Designing a minibinder for a stress-response A/B barrel protein

The surface this binder covers is mostly helical, with a neighbouring stretch of beta strands, and mixes hydrophobic side chains with lysines and glutamates. It belongs to a stress-response A/B barrel domain-containing protein from Desulfovibrionaceae. All structures here are computed, so every effect on binding is a prediction, not a measurement.

Target sequence: MLKHIVWWTLKDEAEGATGAENGRKMLEMLRGLEGRIPSLRSIDVSMEFLGSTTEPCQIILLSTHDDAEGLKAYAEHPEHMKCVEFIKKIVASRKAIDFIV

Starting binder, 85 residues: GLSEEEVRRLDFDSEDYVWYLDSAARSGVPEAKRLLRRLSRLARRGELPPENRRRFERGRREIAEAARSGRYEAFDRRRLRRYLA

This is the structural model for those sequences.
Amino acid sequence: MLKHIVWWTLKDEAEGATGAENGRKMLEMLRGLEGRIPSLRSIDVSMEFLGSTTEPCQIILLSTHDDAEGLKAYAEHPEHMKCVEFIKKIVASRKAIDFIV
Amino acid sequence: GLSEEEVRRLDFDSEDYVWYLDSAARSGVPEAKRLLRRLSRLARRGELPPENRRRFERGRREIAEAARSGRYEAFDRRRLRRYLA
Repeated sequence: MLKHIVWWTLKDEAEGATGAENGRKMLEMLRGLEGRIPSLRSIDVSMEFLGSTTEPCQIILLSTHDDAEGLKAYAEHPEHMKCVEFIKKIVASRKAIDFIV
Repeated sequence: GLSEEEVRRLDFDSEDYVWYLDSAARSGVPEAKRLLRRLSRLARRGELPPENRRRFERGRREIAEAARSGRYEAFDRRRLRRYLA
């Protein structure tokens, strides 16, 4: 099983909205992928962080896939591509970890 | 679908966006195939914003070179990271 973790910071303003407003739209879009992409086994998305968090982060995603092929199918899925078109306009930074369990 | 104006205004933040579309197209995703054809047409007609045209053409050349050299991978996590949500 493959676990995919991504966390972002957002532009202060983009697409006529604040980072906070854009983050909420992004959260809703990403959560909406659940059940619509066969290779997406599970997905958790949050904008709520504990004070123990050390990394600059405004939104985080944790997803699971069977393997690297499943992750690729997720990345290339039309529903995911729609999310990408918005995310790339509003993101300031992105970091990711992909690992096998 | 995207309208023709939406296609002209796509954010080409990097040549890696071209690689992302190409990877999806090679995997058989019809939306990506159609978008690449539309972008090619607009580029030939000089109807893309100059920066978008430059990045599109550069990405196309990189992909073609990688394919000829036998080094193309349909999915390369280093190249696709920006667009993997």

Substitutions always refer to the binder, and each variant is made from and compared with the best design so far.

What does p.Phe75Glu/p.Arg82Ser, in helix 5, do to the starting design?

Prediction: The effect is strongly negative. Binder Phe75 rests against target Lys72, while Arg82 has no lasting contact. Glutamate might pair with that lysine, but the variant cannot be placed reliably on the target. Losing the ring or adding charge near target Glu76 may be responsible.

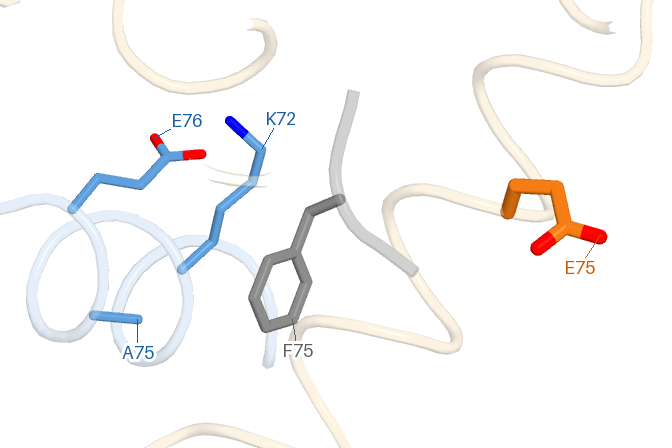
p.Phe75Glu overlaid on the earlier pose, with the old side chain gray, the new one orange and target Lys72, Ala75 and Glu76 blue. Each close-up shows one of several predicted models, with close polar atoms joined by dashes; the description keeps to bonds found in a majority of the models.

How does p.Asp11Tyr/p.Ser23Lys, in a loop and helix 2, fare?

Prediction: It has a large negative effect. Binder Asp11 makes a backbone hydrogen bond to target Lys88, and Ser23 hydrogen bonds to target Glu76. The variant's pose is uncertain. A long lysine may fit poorly where serine sits, and could be repelled by target Lys72.

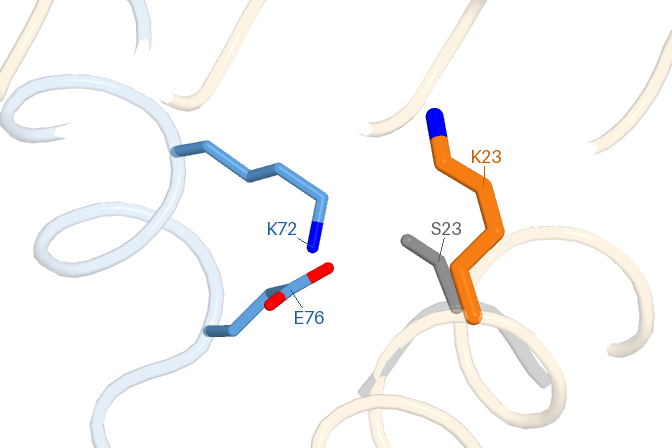
p.Ser23Lys overlaid on the earlier pose, beside target Lys72 and Glu76.

What follows from p.Arg81Glu/p.Ala85Gly, at the binder's C-terminal end?

Prediction: The effect is sharply negative, and no dependable complex emerges. Beforehand, binder Arg81 hydrogen bonds through its backbone to target Arg94. Binder Ala85 nestles against target Trp8 and His80, with backbone hydrogen bonds to His4, Tyr74 and His80. Glycine removes the methyl group and adds flexibility, which may loosen this anchor.

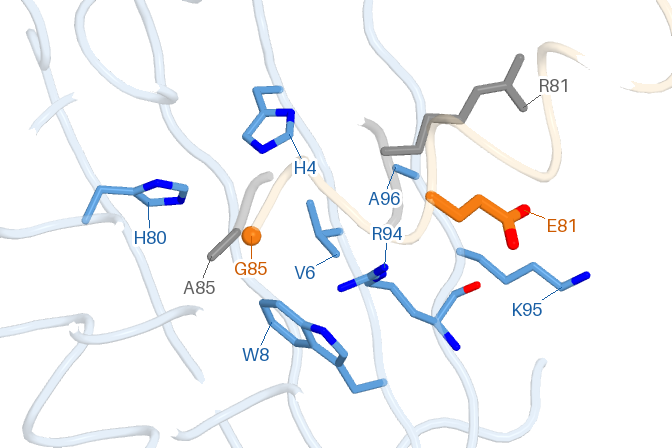
p.Ala85Gly and p.Arg81Glu, with target residues including His4, Trp8, His80 and Arg94.

What about p.Glu31Trp/p.Tyr83Ile, in helices 3 and 5?

Prediction: A strongly negative effect results. Binder Glu31 lies against target Pro78, and Tyr83 against target Val84 and Lys88. The variant has no trustworthy pose. Isoleucine may lack the ring's reach, or tryptophan may crowd the proline.

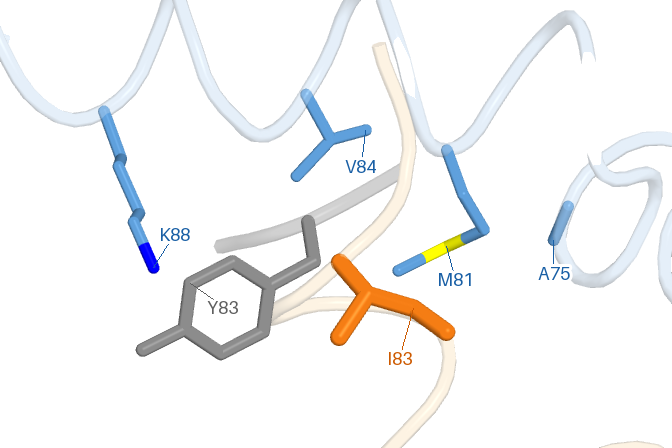
p.Tyr83Ile among target Ala75, Met81, Val84 and Lys88.

What happens with p.Leu21Trp/p.Arg77Val, in helices 2 and 5?

Prediction: The effect is negative and large. Binder Leu21 only grazes target Met81, and Arg77 brushes target Leu2, Ala68, Leu71 and Asp98. Such light contacts do not explain why the pose becomes uncertain. A bulky tryptophan, or a valine poorly suited to a helix, might disturb the binder itself.

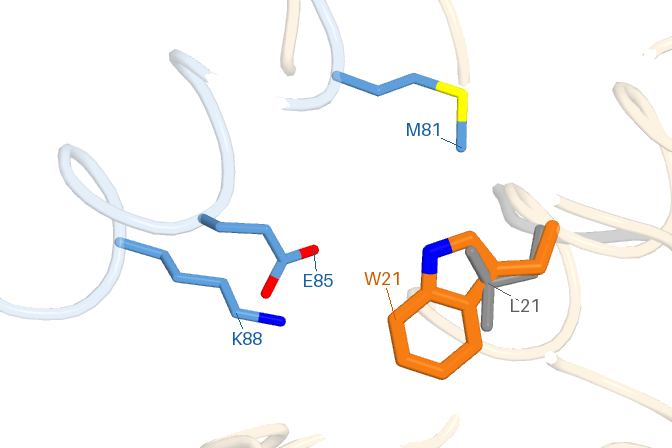
p.Leu21Trp overlaid on the earlier pose, near target Met81, Glu85 and Lys88.

How does the design respond to p.Asp11Ser/p.Ala32Gly, in a loop and helix 3?

Prediction: The effect is heavily negative, leaving the binder's position unresolved. Serine could in principle keep binder Asp11's backbone bond to target Lys88, but it gives up a negative charge near target lysines. Binder Ala32 only skims target Met81, though glycine may weaken its helix.

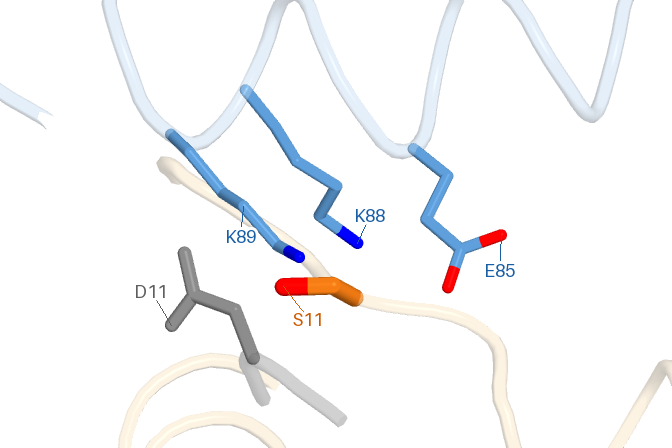
p.Asp11Ser beside target Glu85, Lys88 and Lys89.

What comes of p.Leu80Ile/p.Leu84Val, in helix 5 and the final loop?

Prediction: The effect is positive, and this becomes the best design so far. Like the leucine before it, binder Val84 fits against target His4, Leu71, Tyr74 and Ala75 and makes a backbone hydrogen bond to Arg94. Binder position 80 has no persistent contact either way, and Tyr83 loses its packing against target Lys88. Valine may suit the largely hydrophobic pocket better, but the contacts do not show why the pair helps.

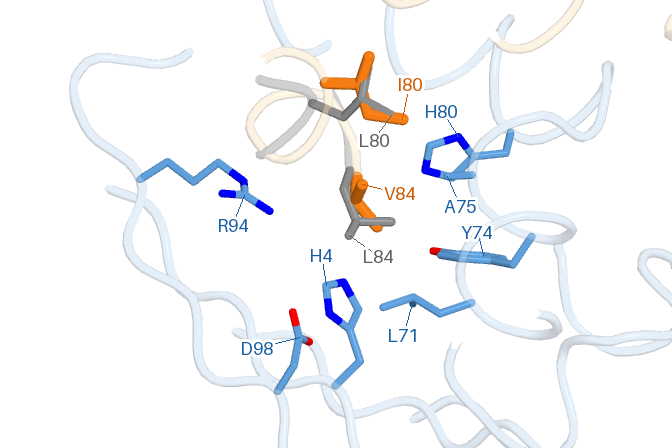
p.Leu84Val and p.Leu80Ile, with target residues including His4, Leu71, Tyr74 and Ala75.

With Ile80 and Val84 carried forward, what does p.Tyr17His/p.Val84Thr do in helix 2 and the final loop?

Prediction: Its effect is strongly negative, with no reliable pose. Binder Tyr17 hydrogen bonds to target Glu85 and leans on Glu85 and Lys88, which the shorter histidine may not reach. Threonine resembles valine in shape but would bring a hydroxyl into the pocket by target Leu71. Either change could be costly.

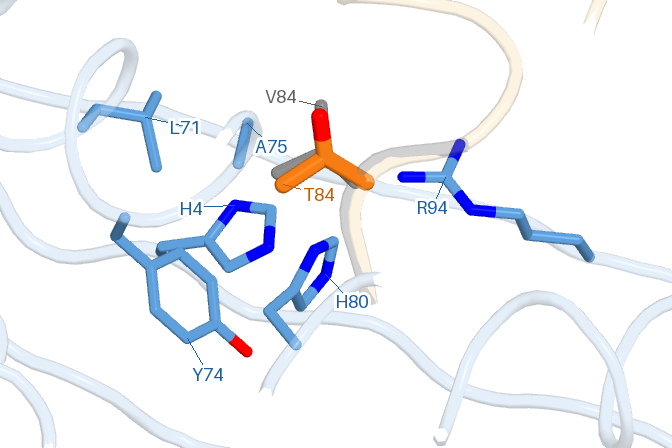
p.Val84Thr with target His4, Leu71, Tyr74, Ala75, His80 and Arg94.

Where does p.Tyr20Phe/p.Tyr83Ala, in helices 2 and 5, lead?

Prediction: It leads to a large negative effect. Binder Tyr20 hydrogen bonds to target His80 and the backbone of Ala75, while lying against Ala75, Met81 and Val84. Phenylalanine lacks the hydroxyl for such bonds, and alanine removes the binder Tyr83 ring that also covers target Val84. The resulting complex is uncertain.

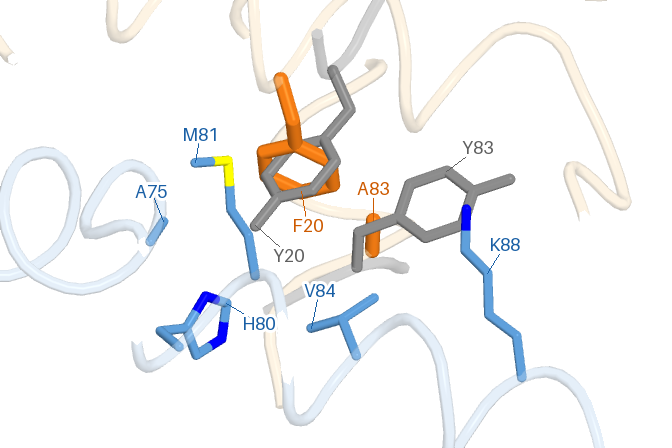
p.Tyr20Phe and p.Tyr83Ala with target Ala75, His80, Met81, Val84 and Lys88.

What if helix 2 receives p.Tyr20Val/p.Ser23Lys?

Prediction: The effect is severely negative, and the binder finds no convincing placement. Valine offers neither binder Tyr20's ring nor its hydroxyl, and lysine displaces the serine that bonds to target Glu76. Both Lys23 variants fare badly, although each carries a second substitution.

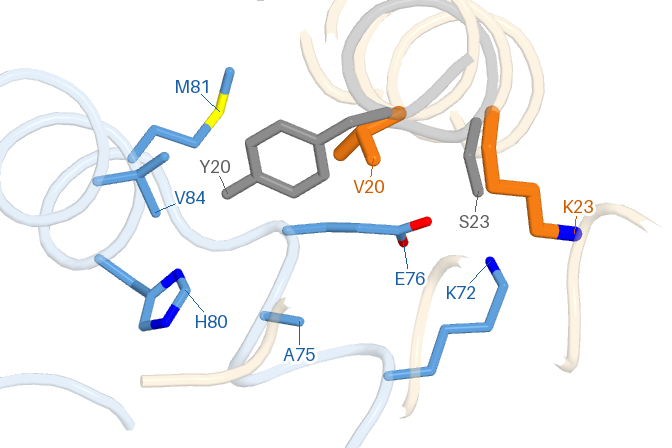
p.Tyr20Val and p.Ser23Lys overlaid on the earlier pose, with target residues including Glu76, His80 and Met81.

How does p.Arg81Gln/p.Arg82Lys, in helix 5, compare?

Prediction: The effect is positive, and both substitutions are carried forward. Both binder arginines make backbone hydrogen bonds to target Arg94 in the preceding design. Gln81 keeps its bond, whereas Lys82 retains only a faint contact. Less positive charge near that target arginine may explain the gain.

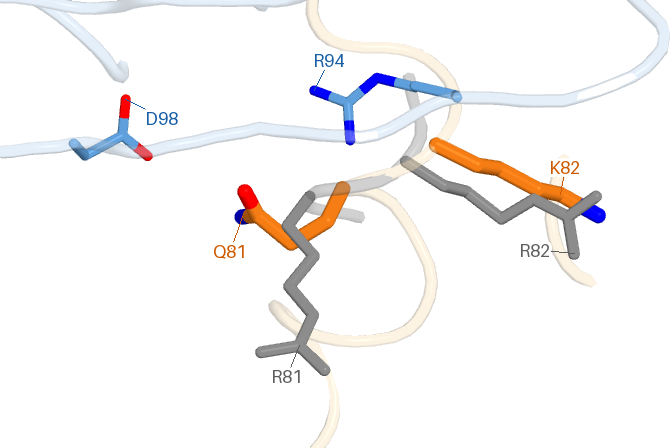
p.Arg81Gln and p.Arg82Lys near target Arg94 and Asp98.

What does p.Gln81Arg/p.Lys82Ser do at the same positions?

Prediction: Here the effect is negative. Binder position 81 keeps its backbone bond to target Arg94, position 82 still only grazes that residue, and Asp11 loses its packing against target Lys89. The result fits a preference for neutral glutamine at 81, though serine could also be responsible.

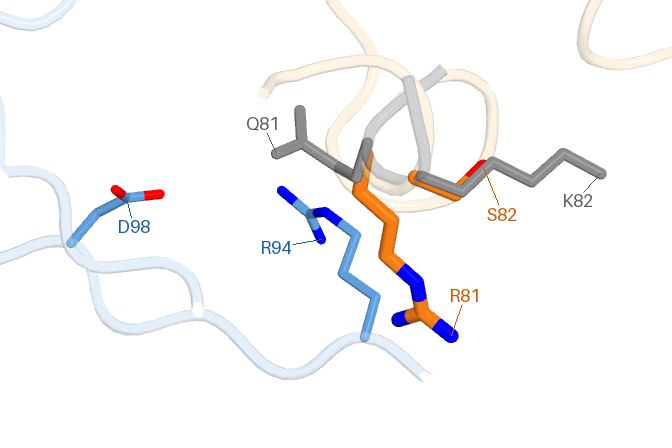
p.Gln81Arg and p.Lys82Ser near target Arg94 and Asp98.

What is the outcome of p.Asp13Glu/p.Glu31Asp, in a loop and helix 3?

Prediction: The effect is strongly negative. Binder Glu13 preserves the aspartate's salt bridge to target Lys88 and adds packing against it, while Asp11 loses its own packing there. Binder Asp31 still meets target Pro78. These small shifts do not explain so large a decline, and keeping the charges is evidently not enough.

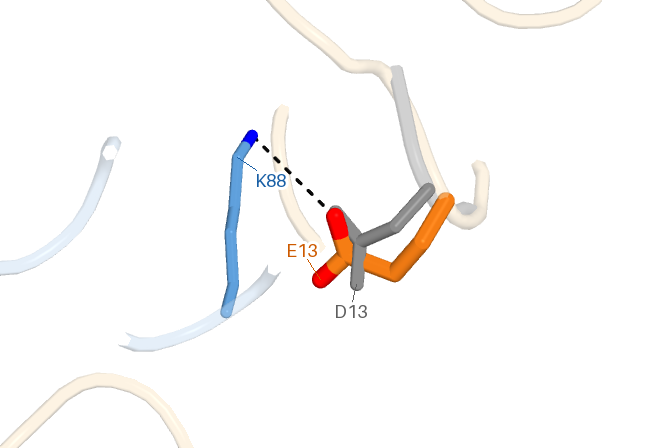
p.Asp13Glu beside target Lys88.

How does helix 2 take p.Ser23Thr/p.Ala24Thr?

Prediction: The pair has a negative effect. Binder Thr23 keeps the hydrogen bond to target Glu76, and both threonines press against that residue. Binder Ser27 gains packing on target Glu76, and Ala32 on Met81. However, Ser27 loses its hydrogen bond to target Lys72, Tyr20 its packing on Ala75, and Asp11 its packing on Lys88. The branched side chains may nudge the helix out of place.

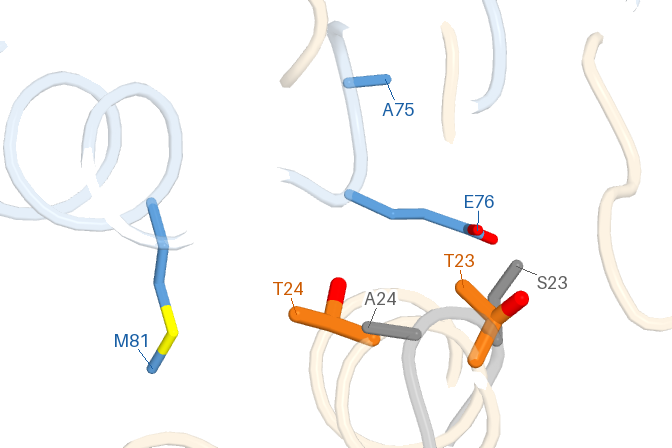
p.Ala24Thr and p.Ser23Thr with target Ala75, Glu76 and Met81.

What results from p.Tyr17Trp/p.Tyr83Glu, in helices 2 and 5?

Prediction: The negative effect is large, and the pose is no longer dependable. Tryptophan lacks the hydroxyl with which binder Tyr17 probably bonds to target Glu85. Binder Tyr83 covers target Val84 and Lys88 in the best design so far. Glutamate could attract the lysine but is a poor partner for valine.

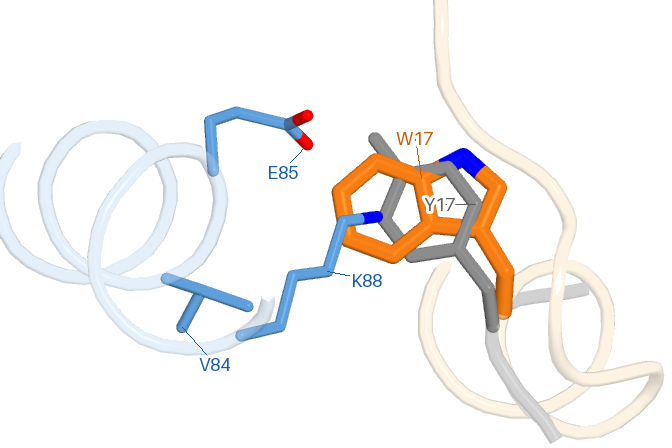
p.Tyr17Trp overlaid on the earlier pose, with target Val84, Glu85 and Lys88.

What about p.Tyr20Leu/p.Ala32Asn, in helices 2 and 3?

Prediction: The effect is strongly negative, with no settled placement. Leucine is hydrophobic but cannot reproduce binder Tyr20's hydrogen bonds to target Ala75 and His80. Asparagine also puts a polar group where binder Ala32 brushes target Met81. Every Tyr20 replacement tried removes the hydroxyl, suggesting that it matters, though none is tested alone.

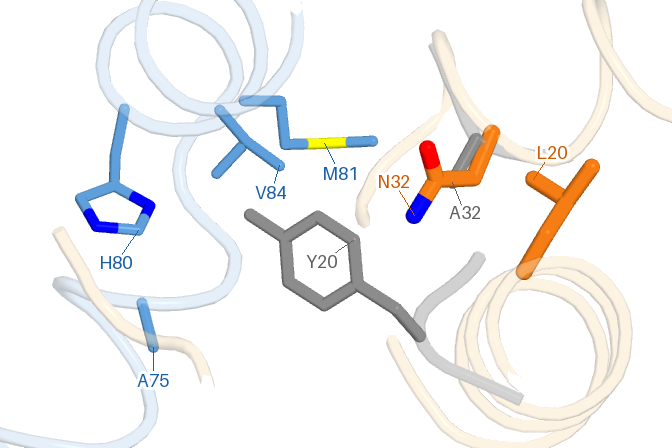
p.Tyr20Leu and p.Ala32Asn overlaid on the earlier pose, with target Ala75, His80, Met81 and Val84.

What does p.Phe75Leu/p.Lys82Arg do in helix 5?

Prediction: The effect is positive, and both substitutions are kept. By now binder Phe75 has no stable target contact, nor does its replacement, and Arg82 grazes target Arg94 as lysine does. Elsewhere, binder Ser23 gains a hydrogen bond and Asp76 a salt bridge to target Lys72. Binder Asp76 also approaches the like-charged target Glu76, and Asp11 loses its packing against target Lys89. The smaller leucine may let polar partners gather around Lys72, outweighing those costs.

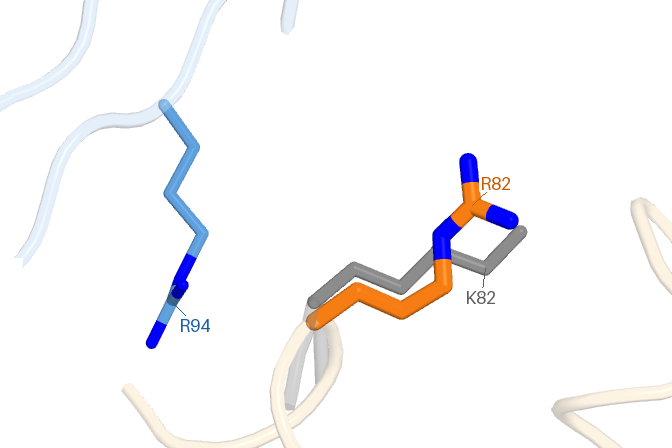
p.Lys82Arg beside target Arg94.

This variant is the best overall, with a confidently modelled interface and a strongly positive predicted effect relative to the start. It carries p.Phe75Leu/p.Leu80Ile/p.Arg81Gln/p.Leu84Val, position 82 having returned to arginine.

Final binder: GLSEEEVRRLDFDSEDYVWYLDSAARSGVPEAKRLLRRLSRLARRGELPPENRRRFERGRREIAEAARSGRYEALDRRRIQRYVA

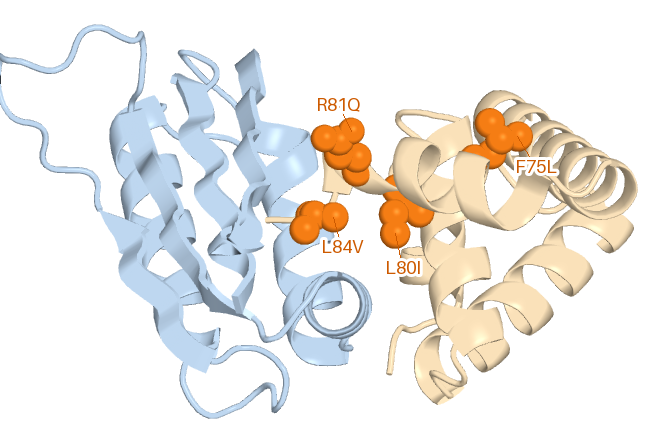
The final complex, target pale blue and binder pale orange, with side chains that differ from the start shown as orange spheres.

Because all substitutions come in pairs, preferences at single positions remain inferences. The predictions favor a compact, nonpolar binder tail, with Val84 against target His4, Leu71, Tyr74 and Ala75, and Ala85 against Trp8 and His80, both secured by backbone hydrogen bonds. They also favor neutral Gln81 beside target Arg94, and Leu75 and Ile80 in the supporting helix.

Along the target's helices, the predictions favor tyrosines at binder positions 17, 20 and 83: the first bonds to target Glu85, the second to His80 and the Ala75 backbone, and the third covers Val84 and Lys88. Small binder residues Ser23, Ala24 and Ser27 suit the area around target Lys72 and Glu76, while Val29 and Glu31 cover target Pro78. Binder aspartates 11 and 13 engage target Lys88, and Asp76 pairs with Lys72. The modelled results argue against replacing these tyrosines, enlarging positions 23 and 24, putting polar or flexible residues in the tail, or assuming that acidic side chains are interchangeable.